The target was the Peptidase M15A C-terminal domain-containing protein from Bacteroidales.

Target sequence: MISKNFKYAEFSASATASARGINNEIPENVKPAVRALVLNLLQPLCDHTGWSDLITSGYRSKELNRAVGGVDTSQHCRGEAADNKFYRKVNGVTRYIVPIEVIRTLLASGLDFDQAIVYPSFVHLSYTVVRPNRRQVLYNKTYKGERL

Starting minibinder sequence: MSEREREDERLLRQLERMLRAVEEALEYARRRGDRIKVKNLEDAREAVRELIEMVRSGDYDEEEFYYYKASIKEMALQQAYEVMGERGEDLFLQ

Predicted starting complex, target first:
């Protein structure tokens, strides 16, 4: 358990790791980074908005990162990043929050973040304790909507 | 055929297999009435179509392409597993 709405297991879960027999347990020395991401960014954002957060990719061991074709310098490998689909329930129906609205809300909240990368259906969010957070908003090439 | 053309053909075959896997998982999710998995798998289907177009056009940054492909595969495989169990994983390993 990290916080009210987040457990370590949500960040280590990977069907690719399971299918390929890759160990993706979060090392003890990486857990502080995952905890910082949750406690300083993800949980406060959810508390502020009432949103829920589906973590679609969290921590990636180096082996898993290579298996999925990730870059060697990925913040996922340091436990600093997650790919998120935020949602809320309206009359029992799940409604995903459009990625650009996540960013607009994040900027209005005043919460620190390192990178926020807008994809068509999810947001990559990162937080770091080893340097000042950059507050960079970036857009994946295939995202065609509004930019801030 | 050049080495780049052979790599593009391999990528297209991989992406076409992923698209079929996503479509099969999507059909299964629809039959179960799992609206969350349906939405996530529809998003994955559209993303895989975009990845195919990037390869066909040749208009892509390689690092960004592989980053996106990895993220979508992770999400799609996880959604398929949650709705279909091990059968869902098997779709993405074929």
């Amino acid at each position: 358990m990290i916080s009210k709405n987040f457990k370590y297991a949500e960040f280590s879960a990977s069907a690719t790791a399971s299918a390929r027999g890759i160990n993706n347990e979060i090392p003890e020395n990486v857990k502080p980074a995952v905890r910082a991401l949750v406690l300083n960014l993800l949980q406060p954002l959810c508390d502020h908005t009432g949103w829920s957060d589906l973590i679609t990719s969290g921590y990636r061991s180096k082996e898993l990162n290579r298996a999925v074709g990730g870059v060697d310098t990925s913040q996922h490998c340091r436990g600093e990043a997650a790919d998120n689909k935020f949602y809320r329930k309206v009359n029992g129906v799940t409604r995903y929050i459009v990625p650009i609205e996540v960013i607009r809300t994040l900027l209005a909240s005043g919460l620190d973040f390192d990178q926020a990368i807008v994809y068509p259906s999810f947001v990559h969010l990162s937080y770091t304790v080893v340097r000042p957070n950059r507050r960079q908003v970036l857009y994946n090439k295939t995202y065609k909507g509004e930019r801030l | 055929m050049s080495e780049r053309e052979r790599e593009d053909e391999r990528l297209l075959r991989q992406l076409e297999r992923m698209l079929r896997a996503v479509e099969e998982a999507l059909e299964y999710a629809r039959r179960r009435g799992d609206r969350i998995k349906v939405k996530n798998l529809e998003d994955a289907r559209e993303a895989v179509r975009e990845l195919i177009e990037m390869v066909r056009s040749g208009d892509y940054d390689e690092e960004e392409f592989y980053y996106y492909k990895a993220s979508i595969k992770e999400m799609a495989l996880q959604q398929a597993y949650e709705v279909m169990g091990e059968r869902g994983e098997d779709l993405f390993l074929q």

Every structure and outcome below reflects how a prediction model saw the interface, and none was measured at the bench.

## Mutant 1: position 63

E to D at position 63, in binder helix 3, was predicted to destabilize the complex severely. E63 had rested against target V71, and with the shorter side chain no reliable binding arrangement emerged. Since the charge was preserved, the loss may have come from aspartate's shorter reach or its lower helix propensity. E63 was retained.

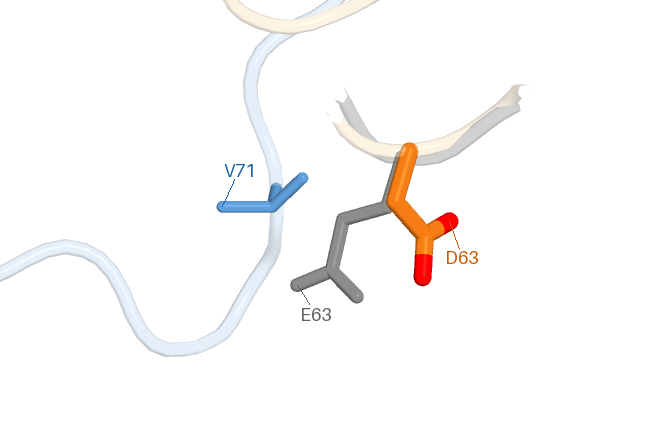
E to D at binder position 63 beside target V71, with the old side chain in gray, the new one in orange and the target in blue. These views use one predicted model apiece and draw its polar contacts as dashes; only those that persist from model to model count as bonds in the text.

## Mutant 2: position 66

With Y to V at position 66 in helix 3, predicted affinity decreased sharply. Y66 had only grazed target G69, yet the mutant could not be placed on the target with confidence. So slight a contact did not explain the result, though valine's branched side chain may have suited the helix poorly. The parent sequence stood.

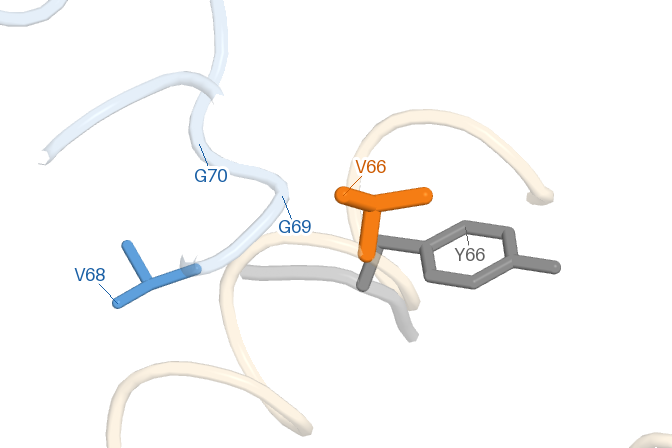
Y to V at position 66, overlaid on the parent's pose, with target V68, G69 and G70.

## Mutant 3: position 67

Y to F at position 67 in helix 3 outperformed the parent sequence by a wide margin in silico. Y67 had hydrogen-bonded to target H76 and H124 and lain against both, as well as Y119. Lacking the hydroxyl, F67 settled against target V71 and S74 instead. Binder E64 also gained contact with target K141, including a hydrogen bond to its backbone, and binder E74 reached target L64. The hydroxyl may have held the helix in a less favorable position. This mutant became the parent sequence.

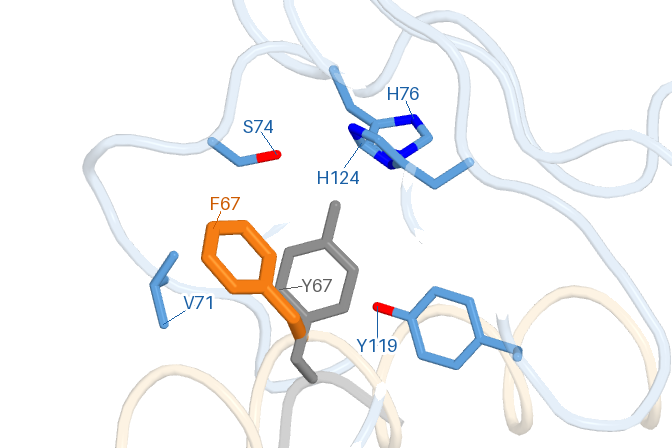
Y to F at position 67, with target V71, S74, H76, Y119 and H124.

## Mutant 4: position 75

M to W at position 75 in helix 3 underperformed badly in silico. M75 had leaned on target T56, whereas the mutant gave no trustworthy pose. The rigid indole was perhaps harder to accommodate in this parent than a flexible methionine. The substitution was dropped.

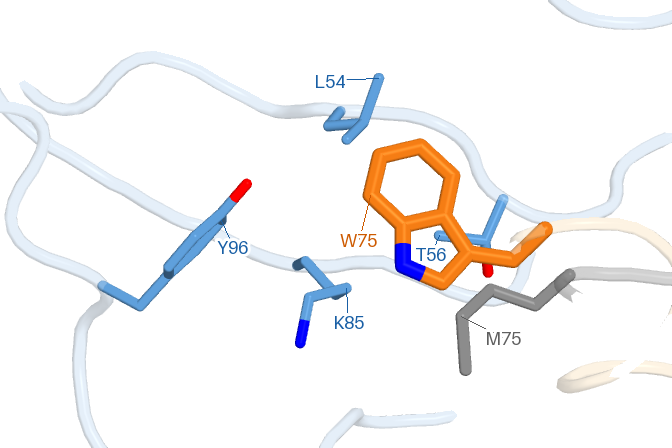
M to W at position 75, with target L54, T56, K85 and Y96.

## Mutant 5: position 59

D to I at position 59, in the loop between helices 2 and 3, brought a large decrease in predicted affinity. D59 had held target K141 through a salt bridge and a backbone hydrogen bond. With isoleucine, the binder's placement became uncertain. A branched hydrocarbon cannot pair with lysine's charge and may also have distorted the loop. D59 stayed.

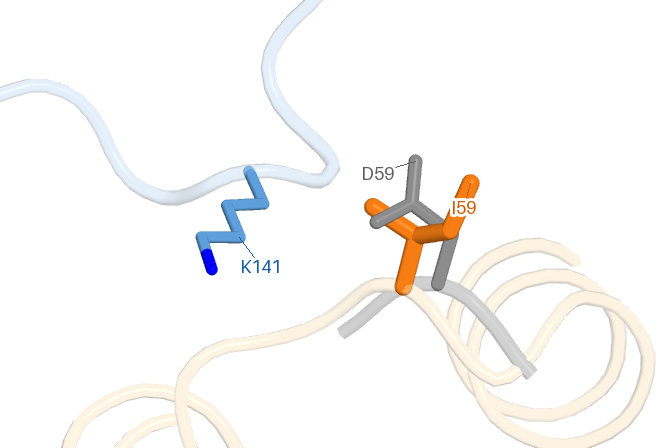
D to I at position 59, with target K141.

## Mutant 6: position 50

Predicted affinity increased with E to D at position 50 in helix 2. Both side chains sat against target T142, and elsewhere a hydrogen bond from binder E63 to target T73 was lost. The shorter acid may have fitted this spot more comfortably, but the contact changes offered no clear reason for the gain. D50 was carried forward alongside F67.

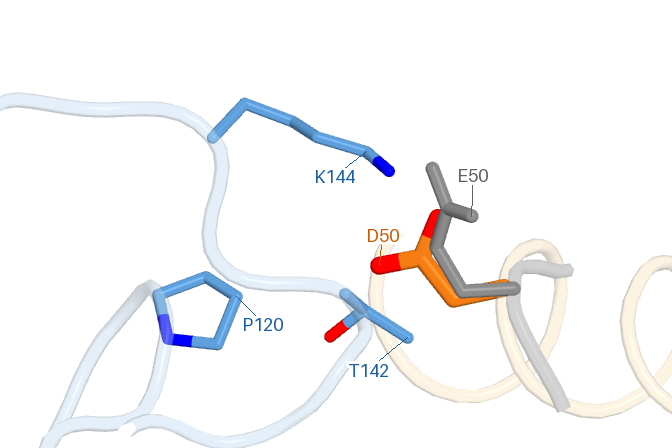
E to D at position 50, with target P120, T142 and K144.

## Mutant 7: position 67

F to E at position 67 was predicted to stabilize the complex. Glutamate kept phenylalanine's contact with target V71, while adding a hydrogen bond to that residue's backbone and a salt bridge to target R60. Its methylene groups probably supplied enough packing, leaving the carboxylate to engage polar partners that the ring could not. The parent sequence now carried D50 and E67.

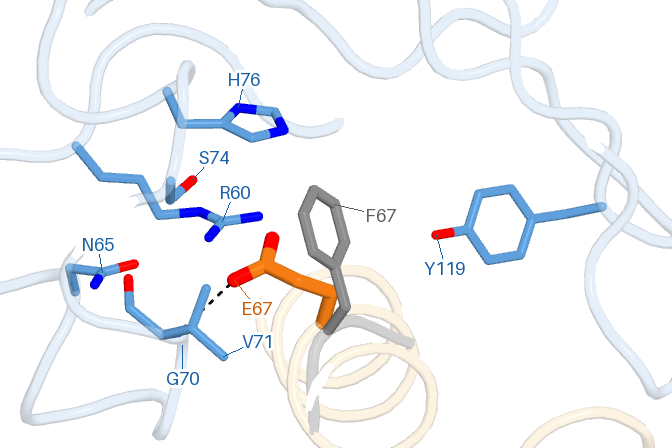
F to E at position 67, with target residues including R60, V71, S74 and H76.

## Mutant 8: position 70

The mutant with A to M at position 70 in helix 3 underperformed in silico. A70 had touched target V68, and methionine extended to target R60 and L64 as well. New contacts also formed through binder E64, Y66 and E74. However, binder E67 lost its packing and hydrogen bond with target V71, and binder K73 left target V68. The larger side chain seemed to crowd out useful neighboring interactions, and A70 was kept.

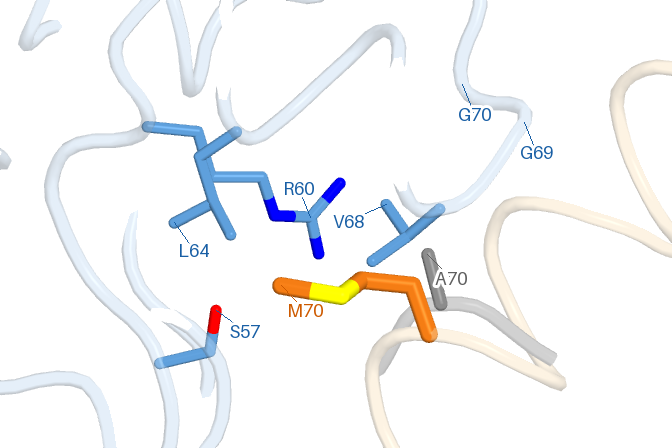
A to M at position 70, with target residues including R60, L64 and V68.

## Mutant 9: position 73

K to Y at position 73 in helix 3 left predicted affinity essentially unchanged. K73 had lain against target V68, with its positive charge near that of target R20. Tyrosine kept the V68 contact, reached target T16 and hydrogen-bonded to R20. These gains may have been offset by the loss of a hydrogen bond between binder E89 and target S18. The substitution was not adopted.

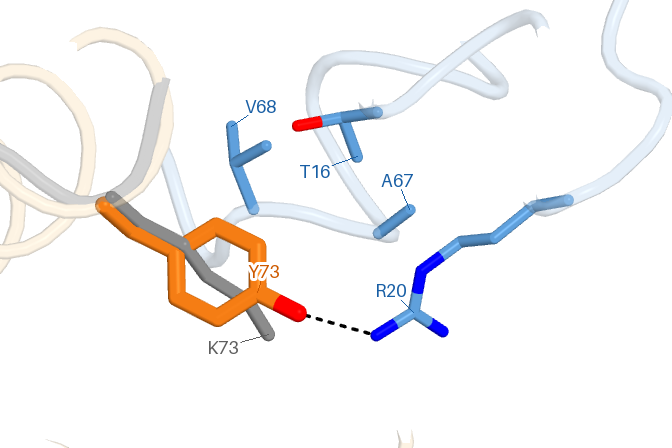
K to Y at position 73, with target T16, R20, A67 and V68.

## Mutant 10: position 69

K to W at position 69 in helix 3 roughly matched the parent sequence in silico. K69 had only brushed target V68, and tryptophan found no lasting partner, suggesting a position peripheral to the interface. Binder K73 gained a hydrogen bond to the target V68 backbone and was no longer close to target R20, while binder E89 lost its bond to target S18. K69 remained.

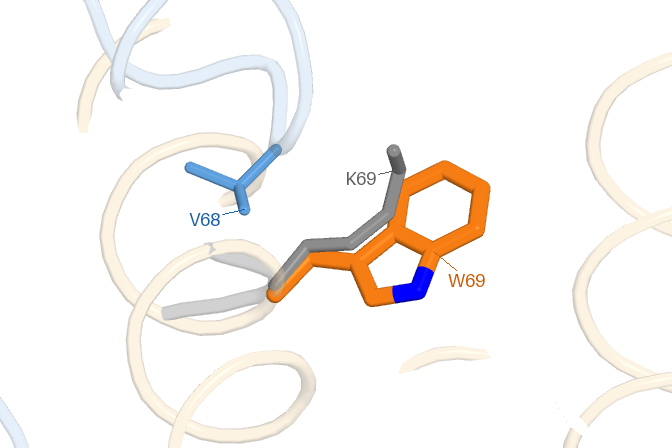
K to W at position 69, with target V68.

## Mutant 11: position 40

N to L at position 40 in helix 2 was predicted neither to stabilize nor to destabilize the complex appreciably. N40 had both touched and hydrogen-bonded to target Y96. Leucine gave up the bond but spread across target L54, K85 and Y96, and binder E89 again lost its bond to target S18. Broader packing apparently balanced the polar losses. The parent sequence was kept.

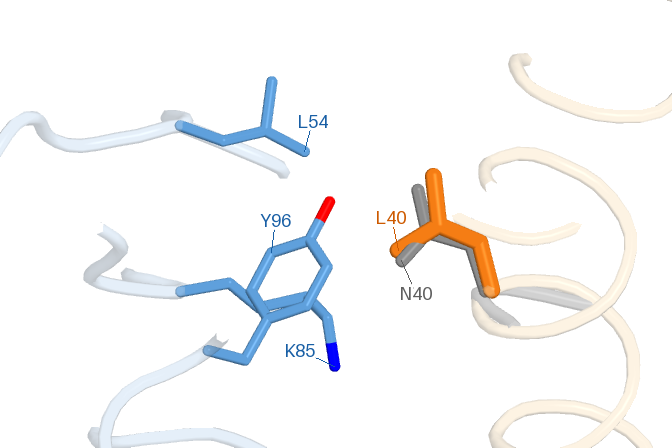
N to L at position 40, with target L54, K85 and Y96.

## Mutant 12: position 40

With N to H at position 40, predicted affinity held about level. Histidine preserved asparagine's packing and hydrogen bond with target Y96 and added contact with target K85. Against that, binder K39 came near the like-charged K85, and the bond from binder E89 to target S18 disappeared. These effects may have cancelled out. N40 stayed.

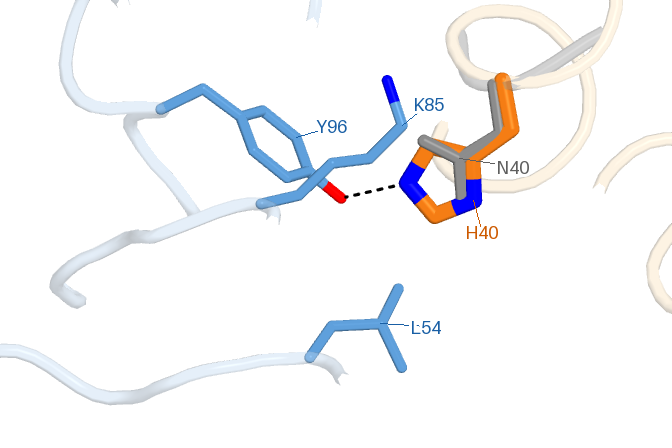
N to H at position 40, with target L54, K85 and Y96.

## Mutant 13: position 73

K to E at position 73 performed on a par with the parent sequence in silico. Reversing the charge turned an unfavorable pairing with target R20 into a salt bridge, and contact with target V68 persisted. Together with the tyrosine result, this suggested that the interaction with R20 mattered little, perhaps because water screened the charges. K73 was retained.

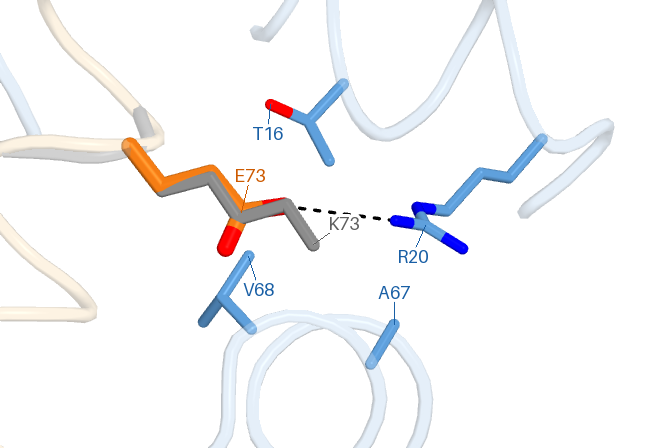
K to E at position 73, with target T16, R20, A67 and V68.

## Mutant 14: position 75

M to W at position 75, now in the parent carrying D50 and E67, made little difference to predicted affinity. Where methionine had met target T56, tryptophan also covered target L54 and K85, and binder I36 gained contact with target Y96. Binder E74 withdrew from target S57 and L64, and it replaced binder Q78 as hydrogen-bond partner to the target A15 backbone.

The contrast with mutant 4 suggested that tolerance for bulk here depended on the rest of the binder, although the effects of D50 and E67 could not be separated. M75 was kept.

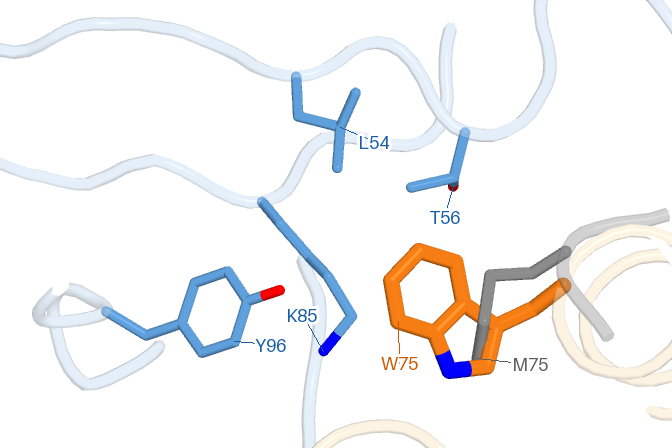
M to W at position 75, with target L54, T56, K85 and Y96.

## Mutant 15: position 72

I to Y at position 72 in helix 3 was predicted to destabilize the complex greatly. I72 had scarcely reached target F122. Tyrosine pressed against it and hydrogen-bonded to both the side chain and backbone of target S121, while binder E64 and Y68 also gained contacts. Yet binder K73 lost target V68, and binder E74 lost target S57 and L64. The ring may have levered the helix away from that side of the site. I72 stayed.

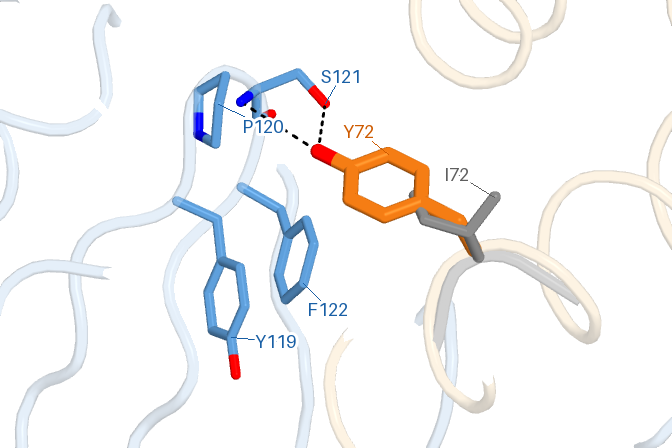
I to Y at position 72, with target Y119, P120, S121 and F122.

## Mutant 16: position 59

D to N at position 59 was about neutral in silico. The salt bridge to target K141 gave way to a backbone hydrogen bond with the same residue. Set beside the isoleucine result, albeit from an earlier parent, this suggested that the loop needed a small polar residue more than a negative charge. The substitution was not carried forward.

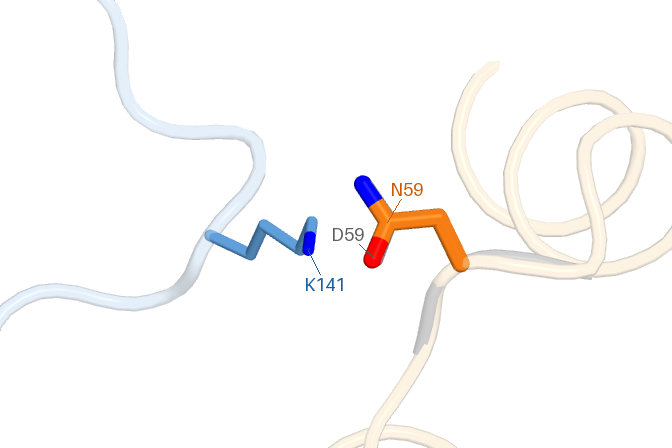
D to N at position 59, with target K141.

## Mutant 17: position 78

With Q to M at position 78 in helix 3, predicted affinity barely moved. Q78 had touched target A15 and hydrogen-bonded to its backbone, whereas methionine turned to target L54 and T56. Binder E74, Y81 and E89 lost interactions with target L64, A15 and S18, respectively. The new packing seemed only to compensate for these losses, and Q78 was retained.

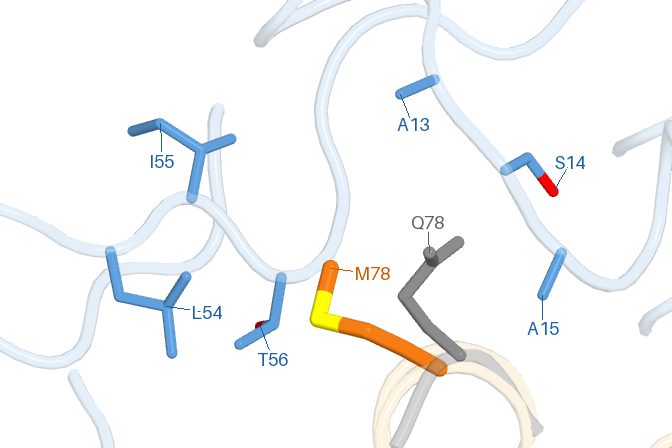
Q to M at position 78, with target residues including A15, L54 and T56.

## Overall result

The best design was mutant 7, which far outperformed the starting sequence in silico. It differed from the start by E to D at position 50 and Y to E at position 67.

Final sequence: MSEREREDERLLRQLERMLRAVEEALEYARRRGDRIKVKNLEDAREAVRDLIEMVRSGDYDEEEFYEYKASIKEMALQQAYEVMGERGEDLFLQ

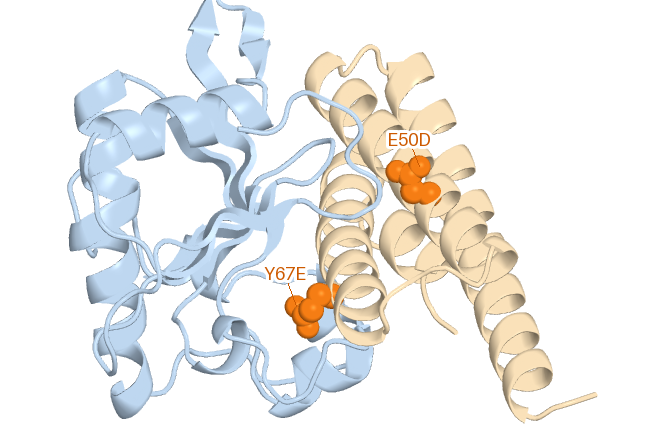
The whole final complex, with the target in pale blue, the binder in pale orange and the side chains that differ from the start as orange spheres.

## What the predictions favored

Binder helix 3 carried most of the modelled interface. At position 67 the predictions favored glutamate, which engaged target R60 and V71, over phenylalanine, and phenylalanine over tyrosine. They also favored the longer acid at 63, tyrosine over valine at 66, a small residue at 70 and isoleucine over tyrosine at 72. Binder Y68 lay against target Y119 and F122, binder S71 hydrogen-bonded to target D83, and binder E74 to target S14 and T16, although these three positions were never varied.

Helix 2 and the following loop supplied further contacts, including an untested salt bridge from binder D43 to target K85. Here the predictions favored the shorter acid at 50, beside target T142, and a small polar residue at 59, beside target K141. Binder positions 40, 69, 73 and 78 accepted the alternatives tried without benefit, and methionine was the safer choice at 75 because tryptophan was tolerated in only one background.

The predictions argued against added bulk at 70 or 72, a branched hydrophobic residue at 59 or 66, and a shortened acid at 63. Extra contacts alone did not reliably raise predicted affinity, particularly when they came at the expense of those made by neighboring residues.